The target is the archaeal preprotein translocase subunit SecB.

Target sequence: MGIKNFELVSIEAKRFAHLGEKFPNIRVDHNSTVTMITPISDKEANFDFRFTSNFVGIGVIKIEGKILYECNAREVAEQWSKTGNLPNEIASEIHTVVMMNCIPESVFLARDLKLPSPIPLPTVQFGKKPPAKPGSGIEVA

Starting minibinder sequence: NEFPKGIKLTQSATAKGSTVNFTSVFEYEDDDQPTEKEEEKAFRKFFSDMRDAIKKASDDAKDDDN

The predicted pose of the binder on its target:
């Protein structure tokens, strides 16, 4: 059993807050949802997922994608279709890989939209000074 | 200390059916900049804790499907 492939299909991001607002308390709600399971063979299923990162009152990021997963595909898909549930190990692995791939992507999107970082370390804002990057190929500083 | 000083982070996860919610609440108390070493450690801890929280939430939800 295991992850065989992971790909992003769509990315949407929106900022609600004014540029320059300060946020002493930030709540980020990440949601990972399996939206469809399609058996590809007896041994592989495609999992469609939707990831959202809700920066409460500040902005939102939505990422959709697909995971090819090695499992008892018909049994897993049928169980999910009938009950909405996944075996614990599969649920843990699927949602972990979604979060592990999509939260870092949200860091870059948050930087682009001037949202606060969805993890404890900002990606581009060290010491409150803007990067001195005029587009000349200098990385972040 | 595994998170930069001046940042208090509270995390929780829940699972229900085909969904996992993972919530992070950040409180910024100070304007200290982390060192490169502190950043790397914080990244590893954040994702390690997240993985553990998701696994625990998934295990706690299994009663519906034993």
């Amino acid at each position: 059993m295991g992850i065989k492939n992971f790909e992003l299909v769509s990315i949407e991001a929106k900022r609600f807050a004014h540029l320059g607002e300060k946020f002493p308390n930030i709540r980020v709600d990440h949601n990972s949802t399996v939206t469809m399971i399609t058996p590809i063979s007896d041994k592989e299923a495609n999992f469609d997922f939707r990831f959202t990162s809700n920066f409460v009152g500040i902005g939102v990021i939505k990422i959709e994608g697909k995971i090819l997963y090695e499992c008892n595909a018909r049994e897993v898909a049928e169980q999910w279709s009938k009950t909405g549930n996944l075996p614990n190990e599969i649920a843990s692995e699927i949602h972990t890989v979604v979060m592990m791939n999509c939260i870092p992507e949200s860091v870059f999107l948050a930087r682009d939209l001037k949202l606060p970082s969805p993890i404890p370390l900002p990606t581009v804002q060290f010491g409150k000074k803007p990067p001195a990057k005029p587009g000349s190929g200098i990385e972040v500083a | 200390n595994e998170f930069p000083k001046g940042i208090k982070l509270t995390q929780s996860a829940t699972a229900k059916g085909s969904t996992v919610n993972f919530t992070s609440v950040f409180e910024y108390e100070d304007d200290d900049q982390p060192t490169e070493k502190e950043e790397e450690k914080a990244f590893r801890k954040f994702f390690s804790d997240m993985r553990d929280a998701i696994k625990k939430a998934s295990d706690d939800a299994k009663d519906d499907d034993n």

All structures and binding outcomes described here were computed, not measured.

The first trial made the change F43V in the binder's helix, and predicted affinity was higher than for the starting design. The phenylalanine had rested against target I119 and L121, whereas the valine reached only I119. Binder L9, F26 and I54 also lost their respective contacts with target P120, I26 and H95. These losses do not explain the gain, although a smaller side chain may have fitted more easily beside the target loop. The variant became the current lead.

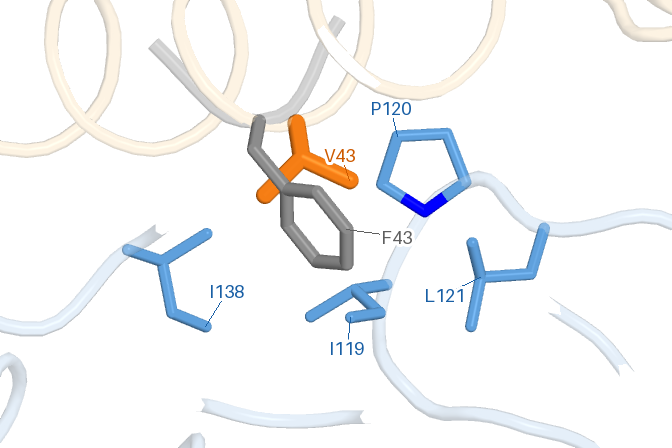
Binder F43V near target I119, P120 and L121, with the old side chain in gray, the new one in orange and target residues in blue. The close-ups each come from a single predicted structure, whose polar contacts are dashed; a bond that most other predictions lack is treated as absent in the text.

In trial 2, F26Q+I54L was predicted to diminish binding severely, and the pair was dropped. F26, on the binder's second strand, had formed a backbone hydrogen bond with target I26 and set its ring against target P118, I119 and P120. I54, on the helix, had touched target M99. The variant could not be placed reliably on the target, so its contacts are unknown. A polar amide is plausibly a poor substitute for a ring on that nonpolar loop, but the leucine may share the blame.

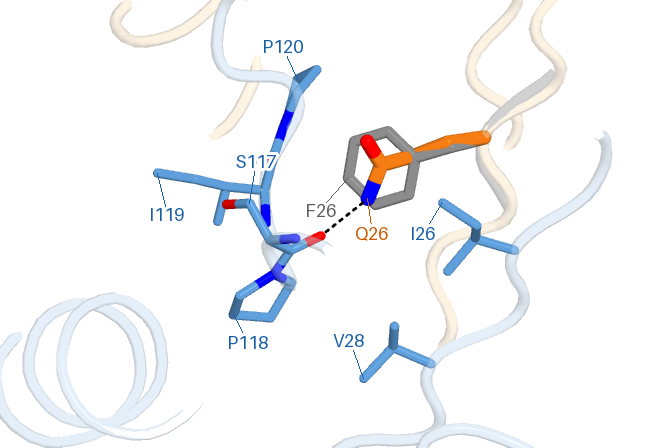
Binder F26Q with target I26, V28 and the loop from S117 to P120.

Trial 3 introduced S58V, and predicted affinity was much higher. At this helix position the serine had lain against target S92, while the valine met N88 and A91 in the same target helix. Binder S18 also rearranged, gaining hydrogen bonds to target W80 and the G84 backbone while giving up its packing on W80 and its side-chain bond to the V34 backbone. Binder P34 lost contact with target P122. Position 58 probably suits a small nonpolar group, which can be buried without the cost of stripping water from a hydroxyl. S58V was carried forward.

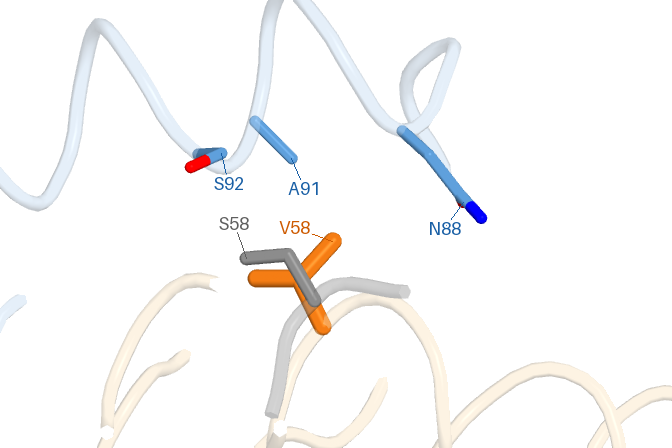
Binder S58V beside target N88, A91 and S92.

F3Y+D32L, tested in trial 4, was predicted to boost binding, and both loop changes joined the current lead. Binder F3 had packed against target P120, which the tyrosine only grazed. D32 had lacked a stable partner, but the leucine settled on target P122. In addition, binder E39 gained hydrogen bonds to target T123 and binder F26 regained its packing with target I26, while binder F46 parted from target I103. Covering a proline ring with leucine is a plausible source of the gain, though neither change was tested alone.

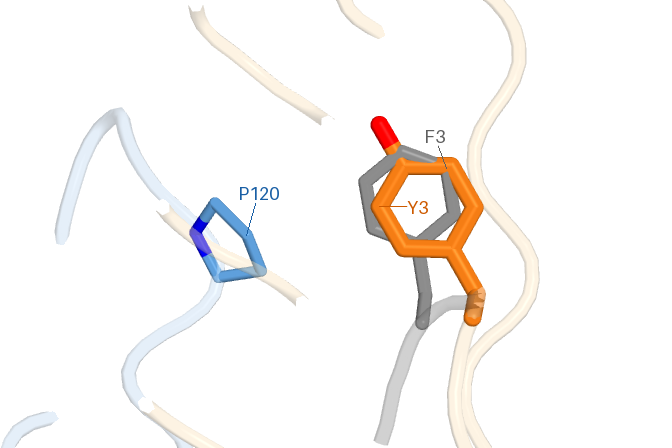
Binder F3Y next to target P120.

With I54Q in trial 5, predicted affinity was lower, so isoleucine stayed. Both side chains contacted target M99, but an amide is probably a poorer partner than a hydrocarbon for methionine. Other contacts shifted too: binder V58 lost target A91, and binder E39 lost target P122 and its bond to the T123 backbone, although binder F46 recovered target I103.

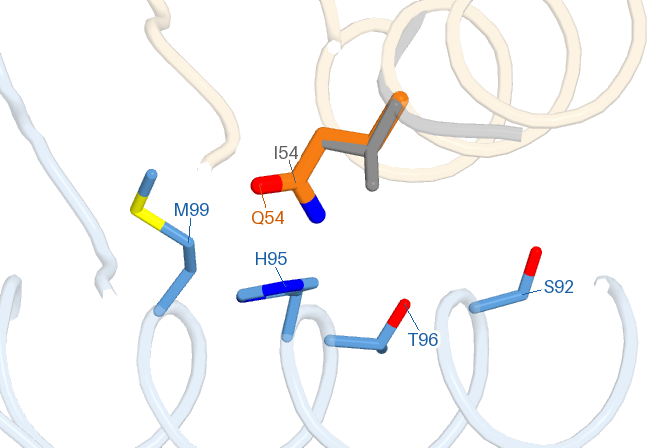
Binder I54Q facing target S92, H95, T96 and M99.

Trial 6 reversed a charge on the binder's helix with R51E, which left predicted affinity about the same. Glutamate leaned on target T96 just as arginine had, suggesting that this contact depends on the aliphatic part of the side chain more than on its charge. The current lead kept R51.

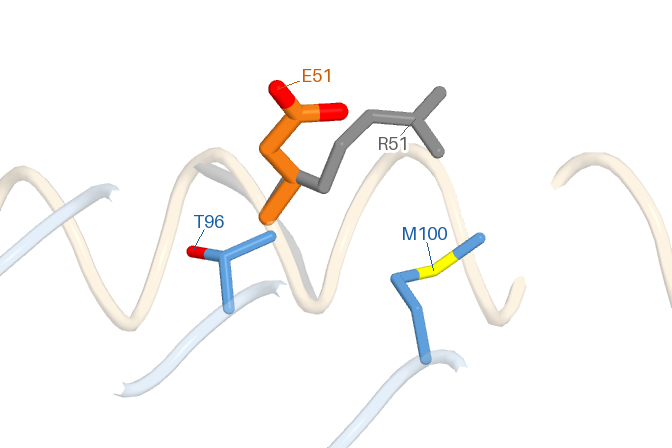
Binder R51E opposite target T96 and M100.

The pair T19S+N21S in trial 7 had little effect on predicted binding and was not retained. On the binder's second strand, T19 had hydrogen-bonded to target T33, and N21 to target N31. The serines preserved both bonds, so a small hydroxyl group appeared sufficient at each site. Farther away, binder Y3 closed onto target P120, and binder E39 lost its bond to the target T123 backbone.

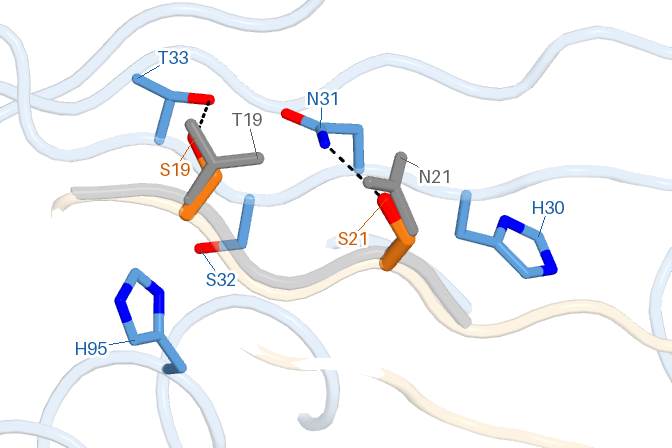
Binder T19S+N21S alongside target H30, N31, S32 and T33.

Trial 8 combined S18N+R51K, and predicted affinity was similar to that of the current lead. In the binder loop, asparagine kept the backbone pairing with target V34 and added a side-chain bond to that backbone, but lacked the serine's bonds to target W80 and G84. On the helix, lysine lay against target M100 in place of T96. Either these exchanges mattered little or they offset one another. Neither change was kept.

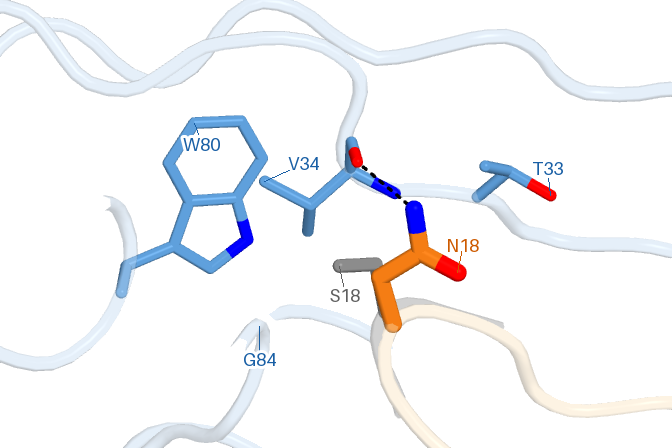
Binder S18N among target T33, V34, W80 and G84.

E40A, in trial 9, was predicted to leave binding essentially unchanged. Neither glutamate nor alanine at this binder helix position made a persistent contact with the target, consistent with a site that contributes little to the interface. E40 remained.

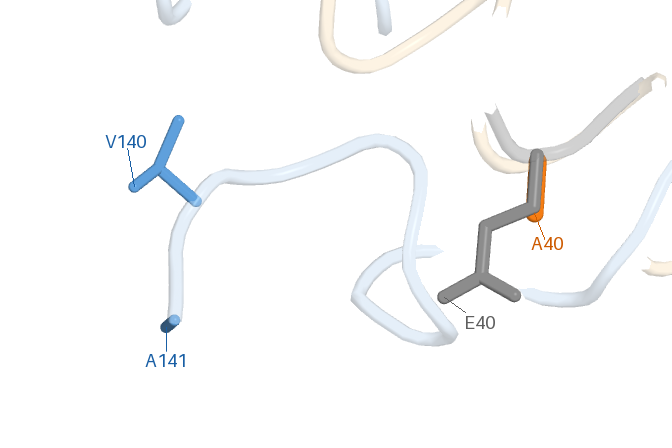
Binder E40A shown with target V140 and A141.

Trial 10 tested N21S alone, and predicted affinity again held steady. Serine took over the asparagine's hydrogen bond to target N31, as it had in trial 7. Either short polar side chain seemed able to reach across the paired strands, and the current lead was left as it was.

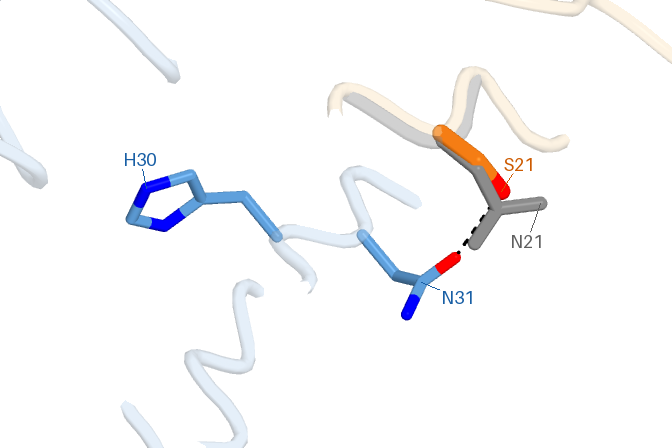
Binder N21S across from target H30 and N31.

For S18L+F47V in trial 11, predicted affinity was far lower. Binder F47 had extended from the helix into a broad nonpolar patch formed by target M100, I103, P104, I119 and I138, of which valine reached only M100. Leucine at binder position 18 kept the backbone pairing with target V34 and nestled against V34, W80, G84 and L86, but gave up the hydrogen bonds to W80 and G84. Binder F26 also lost target I119, and binder E39 lost target P122 and the T123 backbone, while binder I7 gained target P120. Uncovering the patch beneath F47 is the likelier cause, although the two effects were not separated. Both changes were discarded.

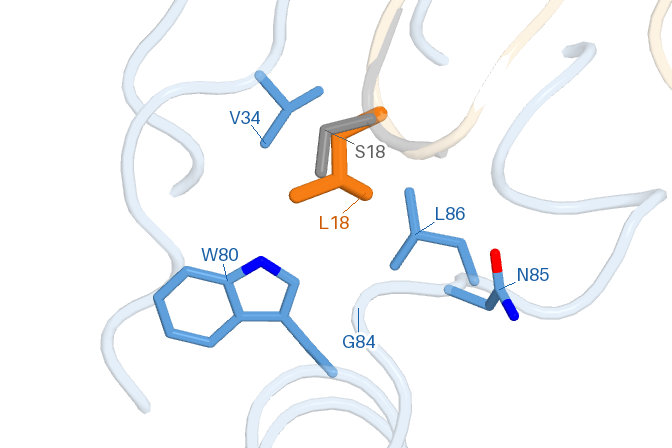
Binder S18L with target V34, W80, G84, N85 and L86.

Trial 12 shortened a helix side chain with V58A, and predicted binding was comparable to that of the current lead. Alanine maintained the valine's contacts with target N88 and S92 but no longer reached A91. Taken with trial 3, this suggests that the earlier gain owed more to replacing the serine hydroxyl with a nonpolar group than to valine's bulk or its contact with A91. V58 was retained.

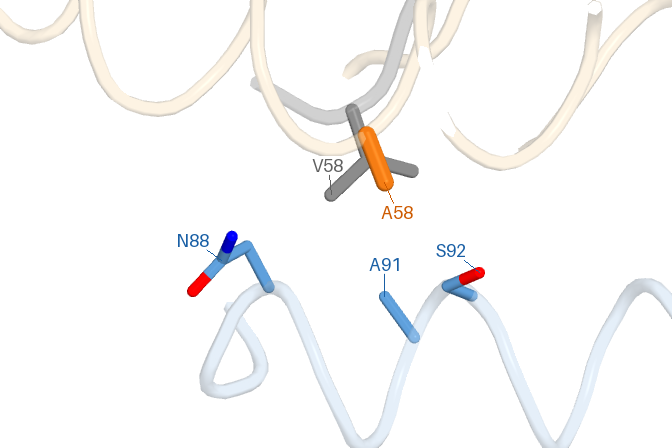
Binder V58A near target N88, A91 and S92.

In trial 13, L9V+P34L was predicted to boost binding, and this variant became the current lead. On the binder's first strand, L9 had no lasting target contact, whereas valine touched target P120. In the binder loop, leucine rested on target P122 as the proline had. Binder Y28 also gained target P120, while binder E39 lost target P122 and its bond to the T123 backbone. Better nonpolar coverage of the proline-rich target loop may account for the result, but it cannot be assigned to either change individually.

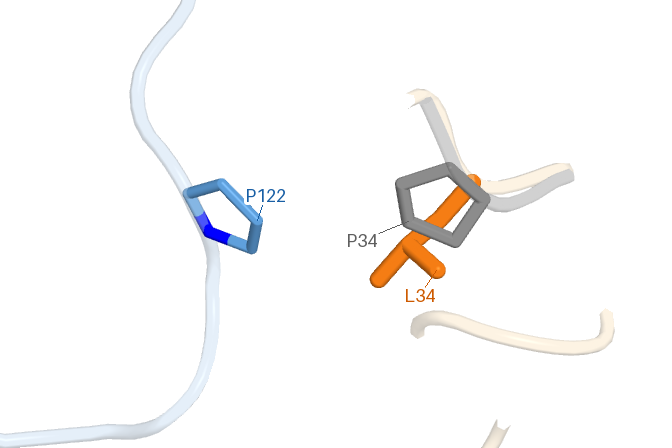
Binder P34L beside target P122.

Trial 14 made the change Y3I, which gave lower predicted affinity and was rejected. In the current lead, the tyrosine sat against target P120. Isoleucine made no consistent contact with the target, and binder Y28 lost its hold on P120 as well. An aromatic ring, whether phenylalanine or tyrosine, probably offers the reach and the flat face needed to meet this proline from the binder loop.

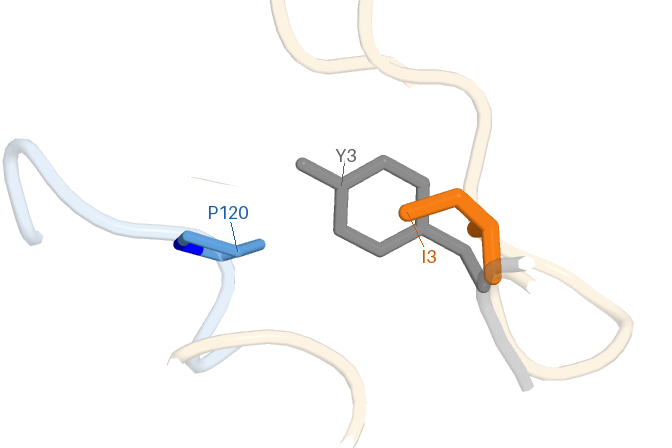
Binder Y3I shown with target P120.

With T19S+E39W in trial 15, predicted affinity scarcely moved. Serine again preserved the hydrogen bond to target T33. On the binder's helix, E39 had contacted target L121, and tryptophan spread across P120, L121 and P122. However, binder Y28 and L34 both lost target P122, and binder V43 lost target L121. The large ring may simply have displaced neighbors that already covered this surface. The pair was not carried forward.

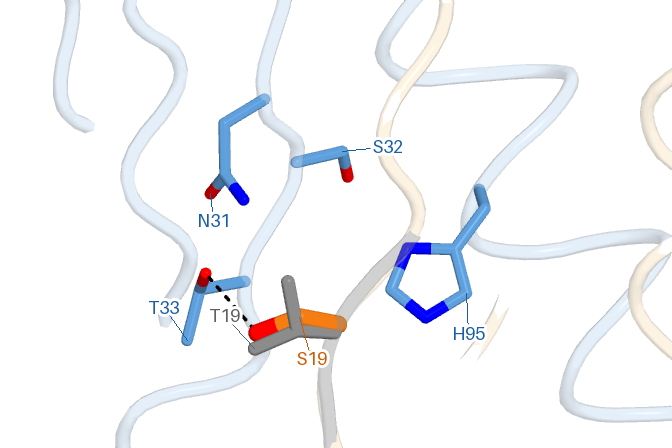
Binder T19S near target N31, S32, T33 and H95.

Y28F, in trial 16, made no appreciable difference to predicted binding. On the binder's second strand, phenylalanine kept the tyrosine's contacts with target I26, P120 and P122 and added L121, while binder F46 regained target I103. The shared aromatic ring thus appeared to do the work, with the hydroxyl dispensable. The current lead kept Y28.

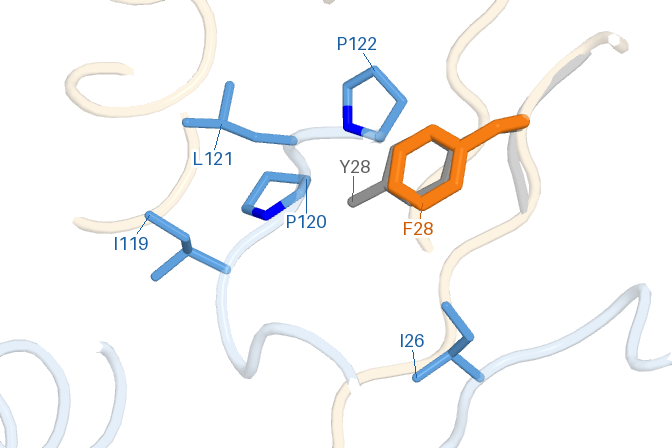
Binder Y28F with target I26 and the loop from I119 to P122.

Trial 17 introduced E39R, and predicted affinity stayed roughly level. Arginine lay against target L121 as glutamate had and also reached target Q125, while binder Y28 gained a hydrogen bond to the L121 backbone. The extra contacts brought no evident benefit, and the sign of the charge seemed unimportant here. The change was not adopted.

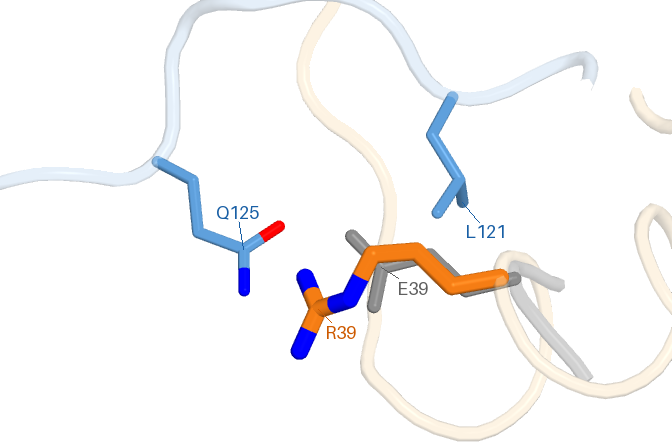
Binder E39R next to target L121 and Q125.

The best design overall was the variant from trial 13, which carried F3Y+L9V+D32L+P34L+F43V+S58V. Its predicted affinity was much higher than that of the starting design, and its interface was modelled with confidence.

Final minibinder sequence: NEYPKGIKVTQSATAKGSTVNFTSVFEYEDDLQLTEKEEEKAVRKFFSDMRDAIKKAVDDAKDDDN

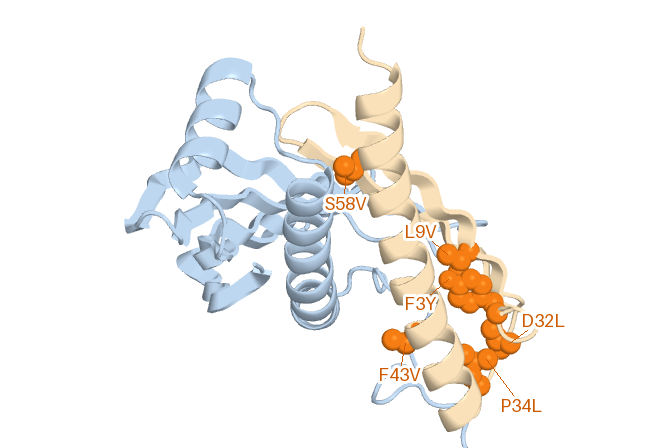
The whole final complex, with the target in pale blue, the binder in pale orange and the side chains that differ from the start as orange spheres.

Taken together, the predictions favor a binder that pairs a strand with target I26 to V34 and covers the neighboring helix and proline-rich loop with nonpolar side chains. Binder positions 18, 20, 22, 24 and 26 supply the backbone hydrogen bonds. Short polar residues at 19 and 21 bond to target T33 and N31, with serine serving about as well as the originals.

Around target P118 to P122, the predictions favor aromatic rings at binder positions 3, 26 and 28, and valine over phenylalanine at 43. Valine at 9 and leucines at 32 and 34 also lie on this loop, though each was tested only as part of a pair. Against the target helix, the preferred binder residues are a large aromatic at 47 for the patch around target M100, I103 and P104, isoleucine at 54 for target M99, and valine or alanine at 58 beside target N88. Binder F22, F46 and M50 add to this nonpolar face but were never varied.

The changes to avoid are polar residues at binder positions 54 and 58 and loss of the ring at 3. Removing the ring at 26 or 47 also looks risky, since the largest predicted losses came from pairs that did so. Little predicted benefit came from altering charge at 39, 40 or 51, or from adding bulk at 39, where other binder residues already covered the target.